The starting design was a nanobody of 118 residues, seated with all three of its CDR loops against a helical face of TusE, a sulfurtransferase from Clostridia. Every structure described here was computed, and every statement about binding was inferred from those structures rather than measured.

Target sequence: MLPPVEQREAIKAKAEQRGINLTEDHWRLIEVSYAYYQKHQTICTLRKLIKLSGLEKKRIYQLFPGNPIGEISQITGLPMPKEC

Starting nanobody sequence: QVQLVESGGGLVQAGGSLRLSCAASRSDFGILDWGWYRQAPGKQRELVADIWDNGVTDYADSVKGRFTIARDNAKNTAYLQMNSLKPEDTAVYYCNALLRGILGDPLWGQGTQVTVSS

A model of the two together, with the target as the first chain:
């Protein structure tokens, strides 16, 4: 089953507003974050994002400079992680 | 529509083993993550184990060393091998799946009862 076009287009538009053109590596991180949220009701930490995506920390910061978890939250609407 | 069908539950003596299976009816995009959850009476549902498309697994502390999750992508099936079962493992076990390329809710199975007698 394909993802809703409107959902993907909305995320893409928000990323463009923030100066980010989404590539396949960006979508991998978005997909992992969204899936983690569905399981845990919180967005994953950077450590989990590295492990589950298979991308290195350096690459993740290249894709989402500054605060990768915060940038993903902004473009997806996923809530920011809460402390344990 | 993709449906998850669980099997392999039942009654087993303490110290015994069971193997749960969860089969997806179809998926053109594959499964990003398979998970097994359980819920005992009066308890909250808890994640027991999951396995991601890159092979990363995770286990609840209570089952580490006793349970093993595996996936067979060719059959769209996940397995939970449960060894050294204890009465506290008694619960309804649910599988779930997250589809690749879809930013949607997880798919859930109907649940299968596992009862471990002392």
């Amino acid at each position: 089953m394909l993802p809703p076009v409107e959902q993907r287009e909305a995320i893409k538009a928000k990323a463009e507003q923030r100066g980010i053109n989404l590539t396949e590596d960006h979508w991998r991180l978005i997909e992992v974050s969204y899936a983690y949220y569905q399981k845990h009701q919180t967005i994953c930490t950077l450590r989990k994002l590295i492990k589950l995506s298979g991308l290195e920390k350096k690459r993740i910061y290249q894709l989402f400079p500054g605060n990768p978890i915060g940038e993903i939250s902004q473009i997806t609407g996923l809530p920011m992680p809460k402390e344990c | 529509q993709v449906q998850l069908v669980e099997s392999g539950g039942g009654l087993v003596q303490a110290g015994g083993s069971l193997r749960l299976s969860c089969a997806a009816s179809r998926s053109d995009f594959g499964i990003l993550d398979w998970g097994w959850y359980r819920q005992a009476p009066g308890k909250q549902r808890e994640l027991v184990a999951d396995i991601w498309d890159n092979g990363v697994t995770d286990y609840a502390d209570s089952v580490k060393g006793r349970f093993t999750i595996a996936r067979d992508n060719a059959k769209n099936t996940a397995y939970l091998q449960m060894n050294s079962l204890k009465p506290e493992d008694t619960a309804v076990y649910y599988c779930n799946a997250l589809l690749r390329g879809i930013l949607g809710d997880p798919l859930w199975g109907q649940g299968t009862q596992v009862t471990v007698s002392s």

Residues are numbered sequentially along each chain, not by an antibody scheme. In CDR1, the binder's Leu32 rested against the target's Glu31. The binder's Asp33 and, from CDR2, Asp50 both formed salt bridges with the target's Lys39, while Trp52 lay across the target's Val32, Ala35, Tyr36, Lys39 and Leu52. Further along CDR2, Asp53 and Asp58 paired with the target's Arg28 and Lys48, and Asn54 and Val56 met the target around Leu52. CDR3 stretched from Leu98, against the target's Ala35 and Lys39, to Leu103, against its Gln7 and Tyr34.

The first candidate carried L103I in CDR3, and was predicted to bind just about as well as the starting design. Leu103 had leaned on the target's Gln7 and Tyr34, with a backbone hydrogen bond to Gln7. Isoleucine stayed against both residues but lost that bond, while the neighbouring Gly104 gained a backbone bond to the target's Gln38. The two side chains are equally large and similarly greasy, which may be why the exchange mattered so little. The starting design remained the current lead.

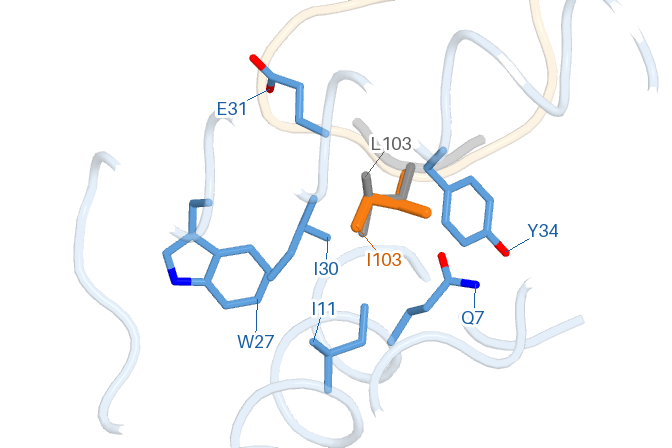
L103I beside the target's Gln7, Glu31 and Tyr34, with the old side chain in gray, the new one in orange and target residues in blue. Only one of the repeated predictions is pictured each time, with dashes for its possible hydrogen bonds; the description keeps to bonds found in a majority of the models.

According to the prediction, the R100L variant bound better than the current lead. Arg100, in CDR3, had held its positive charge close to the target's Arg28, which is also positive. Leucine only brushed the target's Arg28 and Glu31. The gain plausibly came from trading an unfavourable charge for a nonpolar side chain that could sit comfortably there. R100L was carried forward.

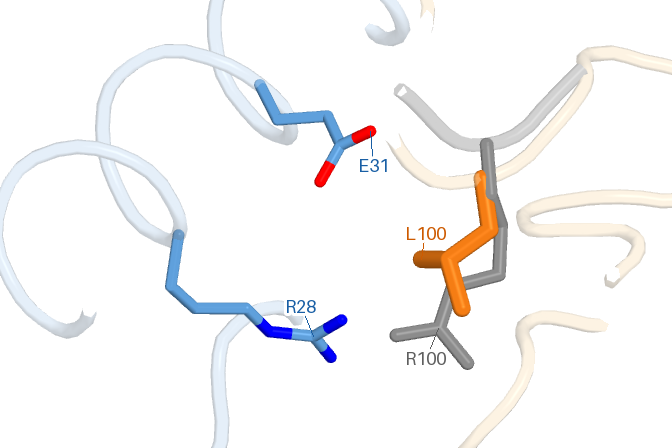
R100L with the target's Arg28 and Glu31.

For G101L, one step along the loop, the call was that binding fell sharply. Gly101 had made a backbone hydrogen bond to the target's Glu31, whereas leucine lost the bond and hardly reached that residue. Glycine can adopt backbone angles and fit spaces that other residues cannot, and the loop probably needed that freedom to approach Glu31. The glycine stayed.

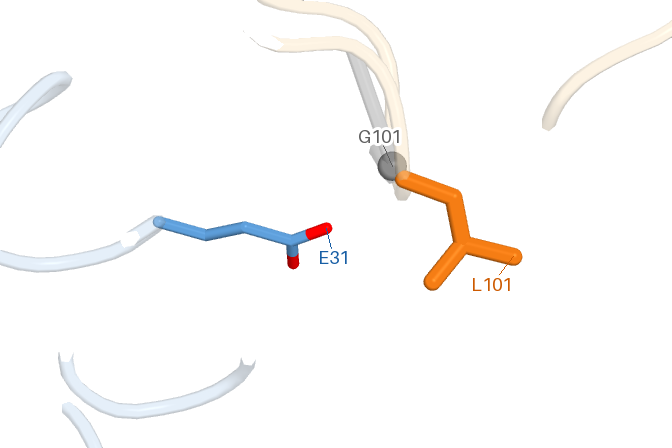
G101L with the target's Glu31.

The predicted change in binding for V56F, in CDR2, was a decrease. Phenylalanine lay against the target's Lys51 and Leu52, just as valine had. Elsewhere, the binder's Trp52 lost contact with the target's Lys39, while its Leu47 and Leu103 picked up the target's Lys39 and Trp27, respectively. The larger ring may have nudged the binder out of position, though the contacts gave no clear cause. Valine was retained.

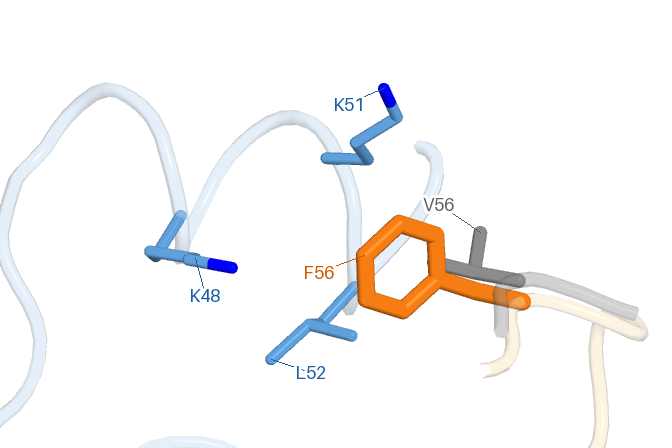
V56F with the target's Lys48, Lys51 and Leu52.

With D33N in CDR1, the models suggested that the binder may well hold the target more tightly. Asparagine stayed against the target's Lys39, exchanging the aspartate's salt bridge for a hydrogen bond. The binder's framework residue Leu47 also came against that lysine as Trp52 left it. Since the binder's Asp50 already offered Lys39 a countercharge, a second carboxylate may have cost more to strip of water than it repaid. This candidate became the current lead.

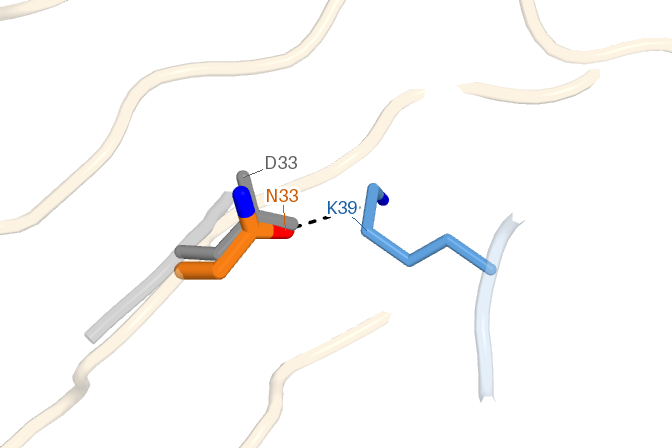
D33N with the target's Lys39.

The L100G variant was computed to bind worse than the current lead. Both leucine and glycine only grazed the target's Glu31, but with glycine the binder's Trp52 lost its contact with the target's Val32. Glycine is as uncharged as leucine, so neutrality alone was apparently not enough at this CDR3 position. Leucine's bulk may have helped to steady the loop, and it was kept.

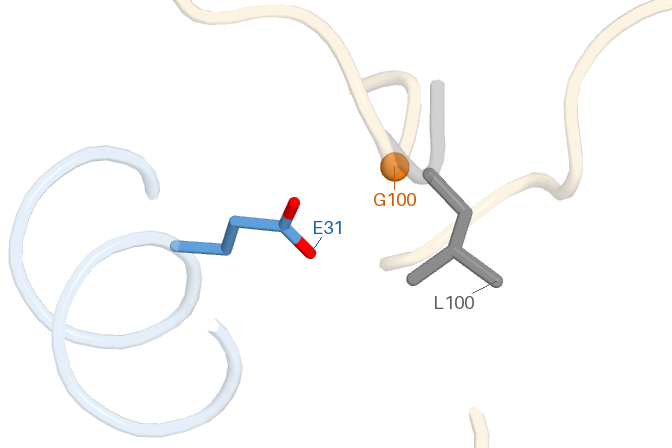
L100G with the target's Glu31.

The call for D50R, in CDR2, was a steep drop in predicted binding. Asp50 had sat against the target's Lys39 in a salt bridge. With arginine, the binder could not be placed on the target with any confidence, so no new contacts could be read. The likely explanation is that a long, positive side chain both removed the lysine's partner and repelled it. The current lead kept Asp50.

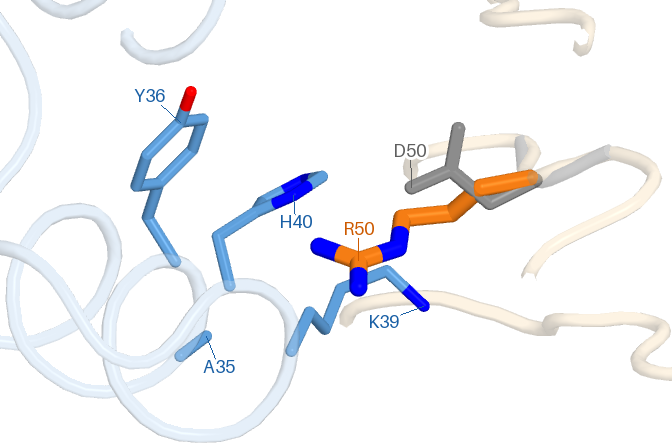
D50R laid onto the earlier design's pose, with the target's Ala35, Tyr36, Lys39 and His40.

For I102T, in CDR3, the computed change in binding was an increase. Ile102 had rested on the target's Pro4, whereas the smaller, more polar threonine only skimmed Pro4 and Glu31. The gains appeared elsewhere in the binder: Leu32 met the target's Val32, and Leu103 settled against Gln7 and formed a backbone hydrogen bond to Glu31, although Gly101 gave up a backbone bond to the target's Arg8. Loosening the contact with Pro4 seems to have let the loop seat itself better. I102T joined R100L and D33N in the current lead.

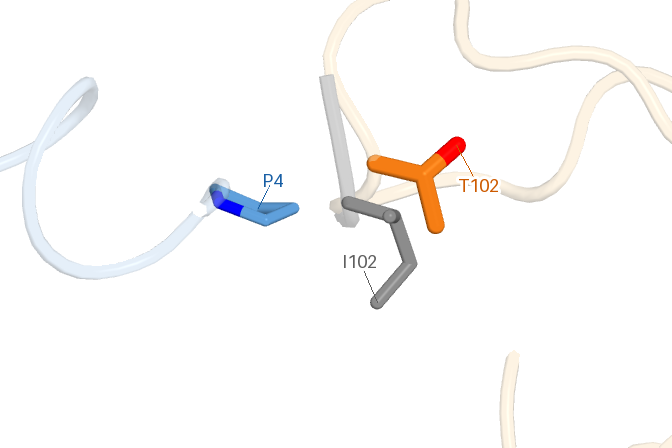
I102T with the target's Pro4.

With L32Q in CDR1, the binder was expected to hold the target far less tightly. Leu32 had nestled against the target's Glu31 and Val32. Glutamine made only glancing contact with these and with Arg28 and Ala35. Valine and the carbon stem of glutamate offer a nonpolar surface, which probably suited leucine much better than an amide in need of hydrogen-bond partners. The replacement was dropped.

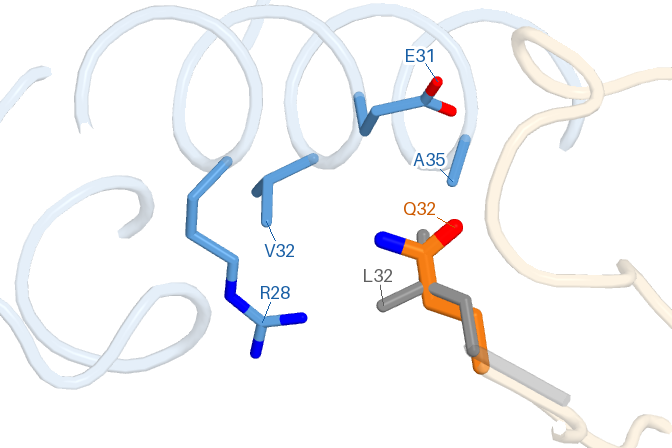
L32Q with the target's Arg28, Glu31, Val32 and Ala35.

According to the prediction, the D58L variant bound less well than the current lead. By this stage Asp58, in CDR2, was only in light contact with the target's Lys48. Leucine lay against the target's His40 instead, which also drew contacts from the binder's Leu47 and Asp50. Meanwhile the binder's Tyr37 traded its hydrogen bond to the target's Lys39 for simple packing, and Leu32 came away from the target's Val32. A shift toward His40 apparently cost more than it gained, and Asp58 was kept.

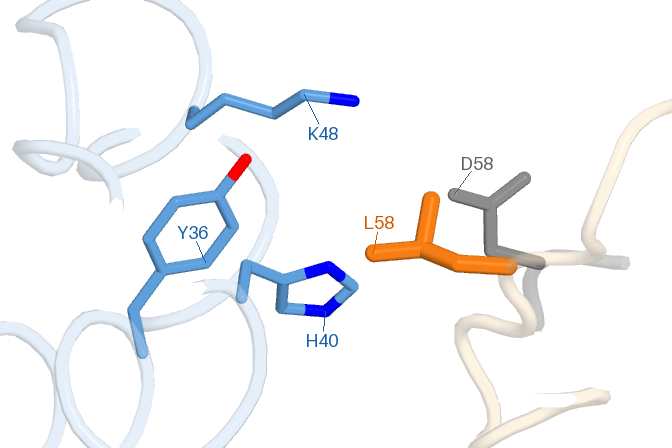
D58L with the target's Tyr36, His40 and Lys48.

For W52Y, also in CDR2, the call was that binding stayed roughly level. Tryptophan had covered the target's Val32, Ala35, Tyr36 and Leu52, and tyrosine kept only Ala35 and Leu52. At the target's Lys39, the binder also lost the packing of Asn33 and the hydrogen bond from Tyr37. The contacts did not explain why these losses cost so little, though an aromatic ring over Ala35 and Leu52 may have been sufficient. The current lead was unchanged.

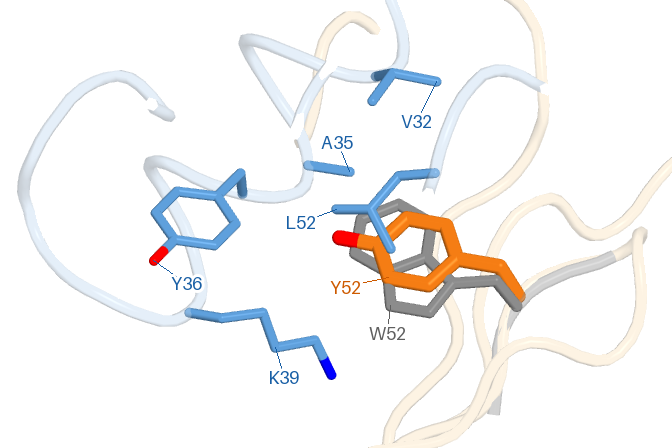
W52Y with the target's Val32, Ala35, Tyr36, Lys39 and Leu52.

The predicted change for L32N was a large decrease in binding. Leucine's close fit against the target's Glu31 and Val32 gave way to faint contact with Arg28, Glu31, Val32 and Ala35, just as it had with glutamine. Asparagine resembles leucine in outline, so the result suggested that this CDR1 position needed nonpolar character as well as shape. Leu32 stayed.

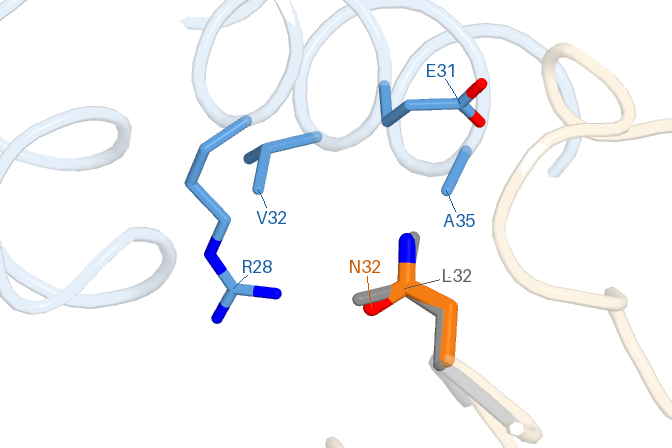
L32N with the target's Arg28, Glu31, Val32 and Ala35.

With P106S in CDR3, the modelled binder may well hold the target more weakly. Proline had lain against the target's Gln38, and serine hydrogen-bonded to it instead. The binder's Gly101 and Gly104 gained backbone bonds to the target's Arg8 and Gln38, respectively, but Leu32 lost its contact with Val32. New hydrogen bonds need not pay, because the same groups could have bonded to water, and proline's stiffness may have been worth more. Proline was retained.

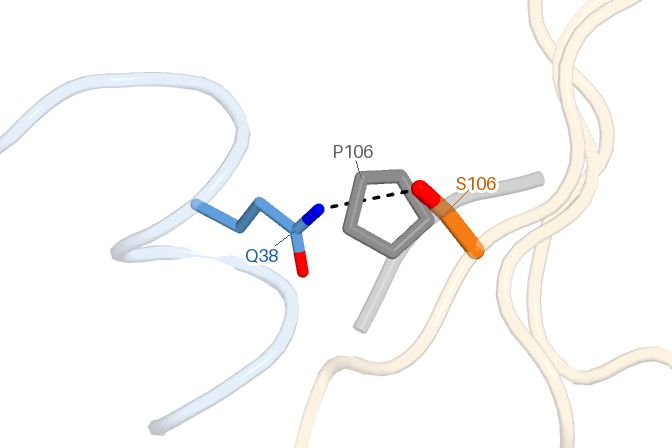
P106S with the target's Gln38.

The L100R variant, which restored the original arginine, was predicted to bind worse than the current lead. Leu100 had by now settled against the target's Glu31, which arginine scarcely reached. The binder's Leu103 lost both its packing and its backbone bond at Glu31, and Leu32 left the target's Val32. No close approach to the target's Arg28 stood out this time. Taken with the glycine result, this suggested that leucine helped by supporting the fit around Glu31 as well as by lacking charge, and it stayed.

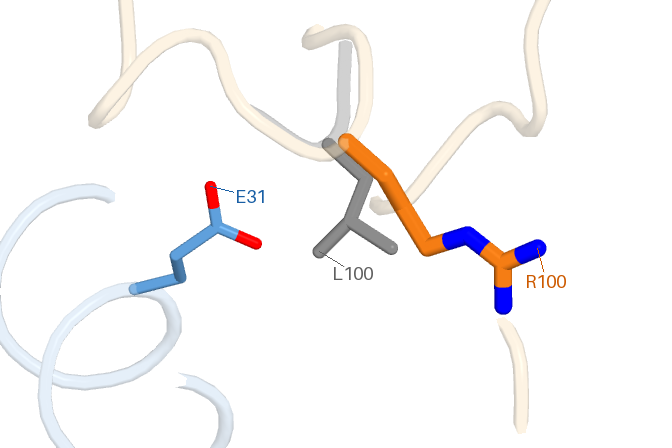
L100R with the target's Glu31.

The call for L98G, in CDR3, was that binding went down. Leu98 had lain against the target's Ala35, Gln38 and Lys39, whereas glycine made no lasting contact. The binder's Leu32 also lost the target's Glu31 and Val32, and Tyr37 lost its bond to Lys39. Gains elsewhere, including a salt bridge from the binder's Asp58 to the target's Lys48, did not compensate. Removing the side chain probably left a gap in the middle of the interface, and the replacement was not kept.

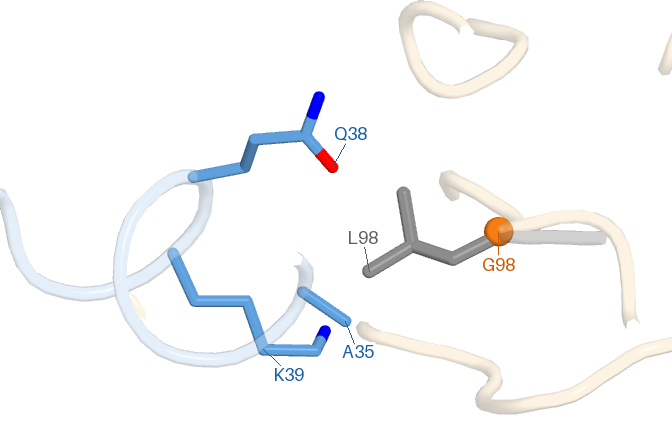
L98G with the target's Ala35, Gln38 and Lys39.

For G104R, in the same loop, the computed change in binding was a decrease. Gly104 had hovered at the edge of contact with the target's Tyr34, Ala35 and Gln38. Arginine lay against the target's Pro4 instead, and the binder's Leu103 lost its backbone bond to Glu31. Accommodating the long side chain may have pulled the loop out of place. Glycine was retained.

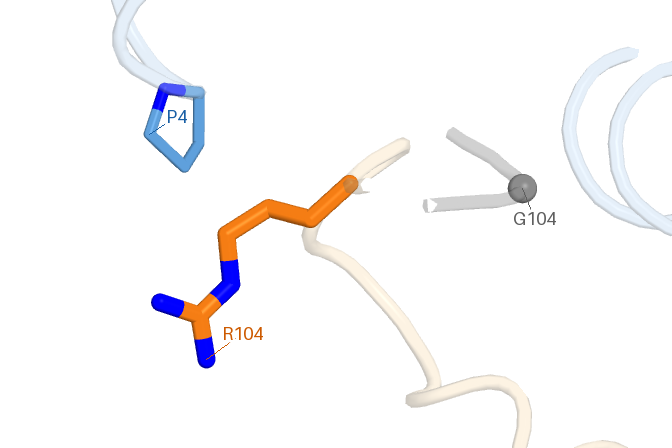
G104R with the target's Pro4, showing the old binder laid onto the new pose.

The best design overall combined D33N, R100L and I102T. It was predicted to bind far better than the starting design, and its interface was modelled with confidence.

Final nanobody sequence: QVQLVESGGGLVQAGGSLRLSCAASRSDFGILNWGWYRQAPGKQRELVADIWDNGVTDYADSVKGRFTIARDNAKNTAYLQMNSLKPEDTAVYYCNALLLGTLGDPLWGQGTQVTVSS

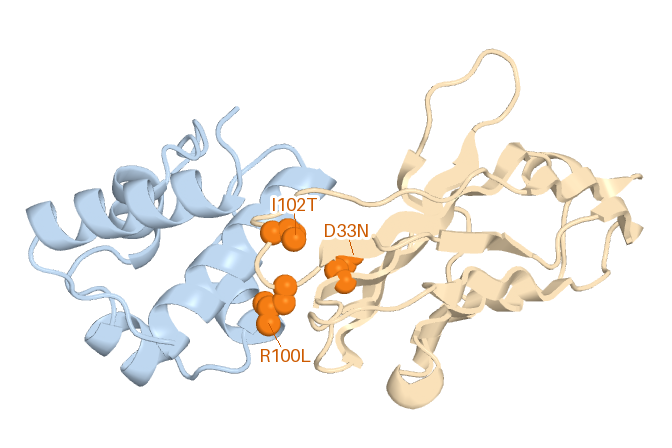
The whole final complex, with the target in pale blue, the binder in pale orange and the side chains that differ from the start as orange spheres.

The predictions favour a binder that grips the target's helix from Glu31 to Lys39. At Lys39, they favour one negative partner, the binder's Asp50, supported by neutral hydrogen bonds from Asn33 and Tyr37. Along the target's Glu31, Val32 and Ala35, they favour nonpolar bulk, supplied by leucines at binder positions 32, 98 and 100. An aromatic ring at position 52 covers the target's Ala35 and Leu52, with tryptophan and tyrosine about equal, and either leucine or isoleucine suited position 103 when they were compared. The binder's Asp53 pairs with the target's Arg28, though its worth was never tested.

In CDR3, the predictions favour glycine at 101 and 104, threonine over isoleucine at 102, and proline at 106, a combination that lets the loop's backbone bond to the target's Glu31. They weigh most heavily against arginine at binder position 50, polar amides at 32 and leucine at 101. They also discourage arginine at 100 or 104, glycine at 98 or 100, phenylalanine at 56 and leucine at 58. Several of these replacements made new contacts, but the models favour preserving the close fit around the target's Glu31, Val32 and Lys39 over adding contacts at the rim.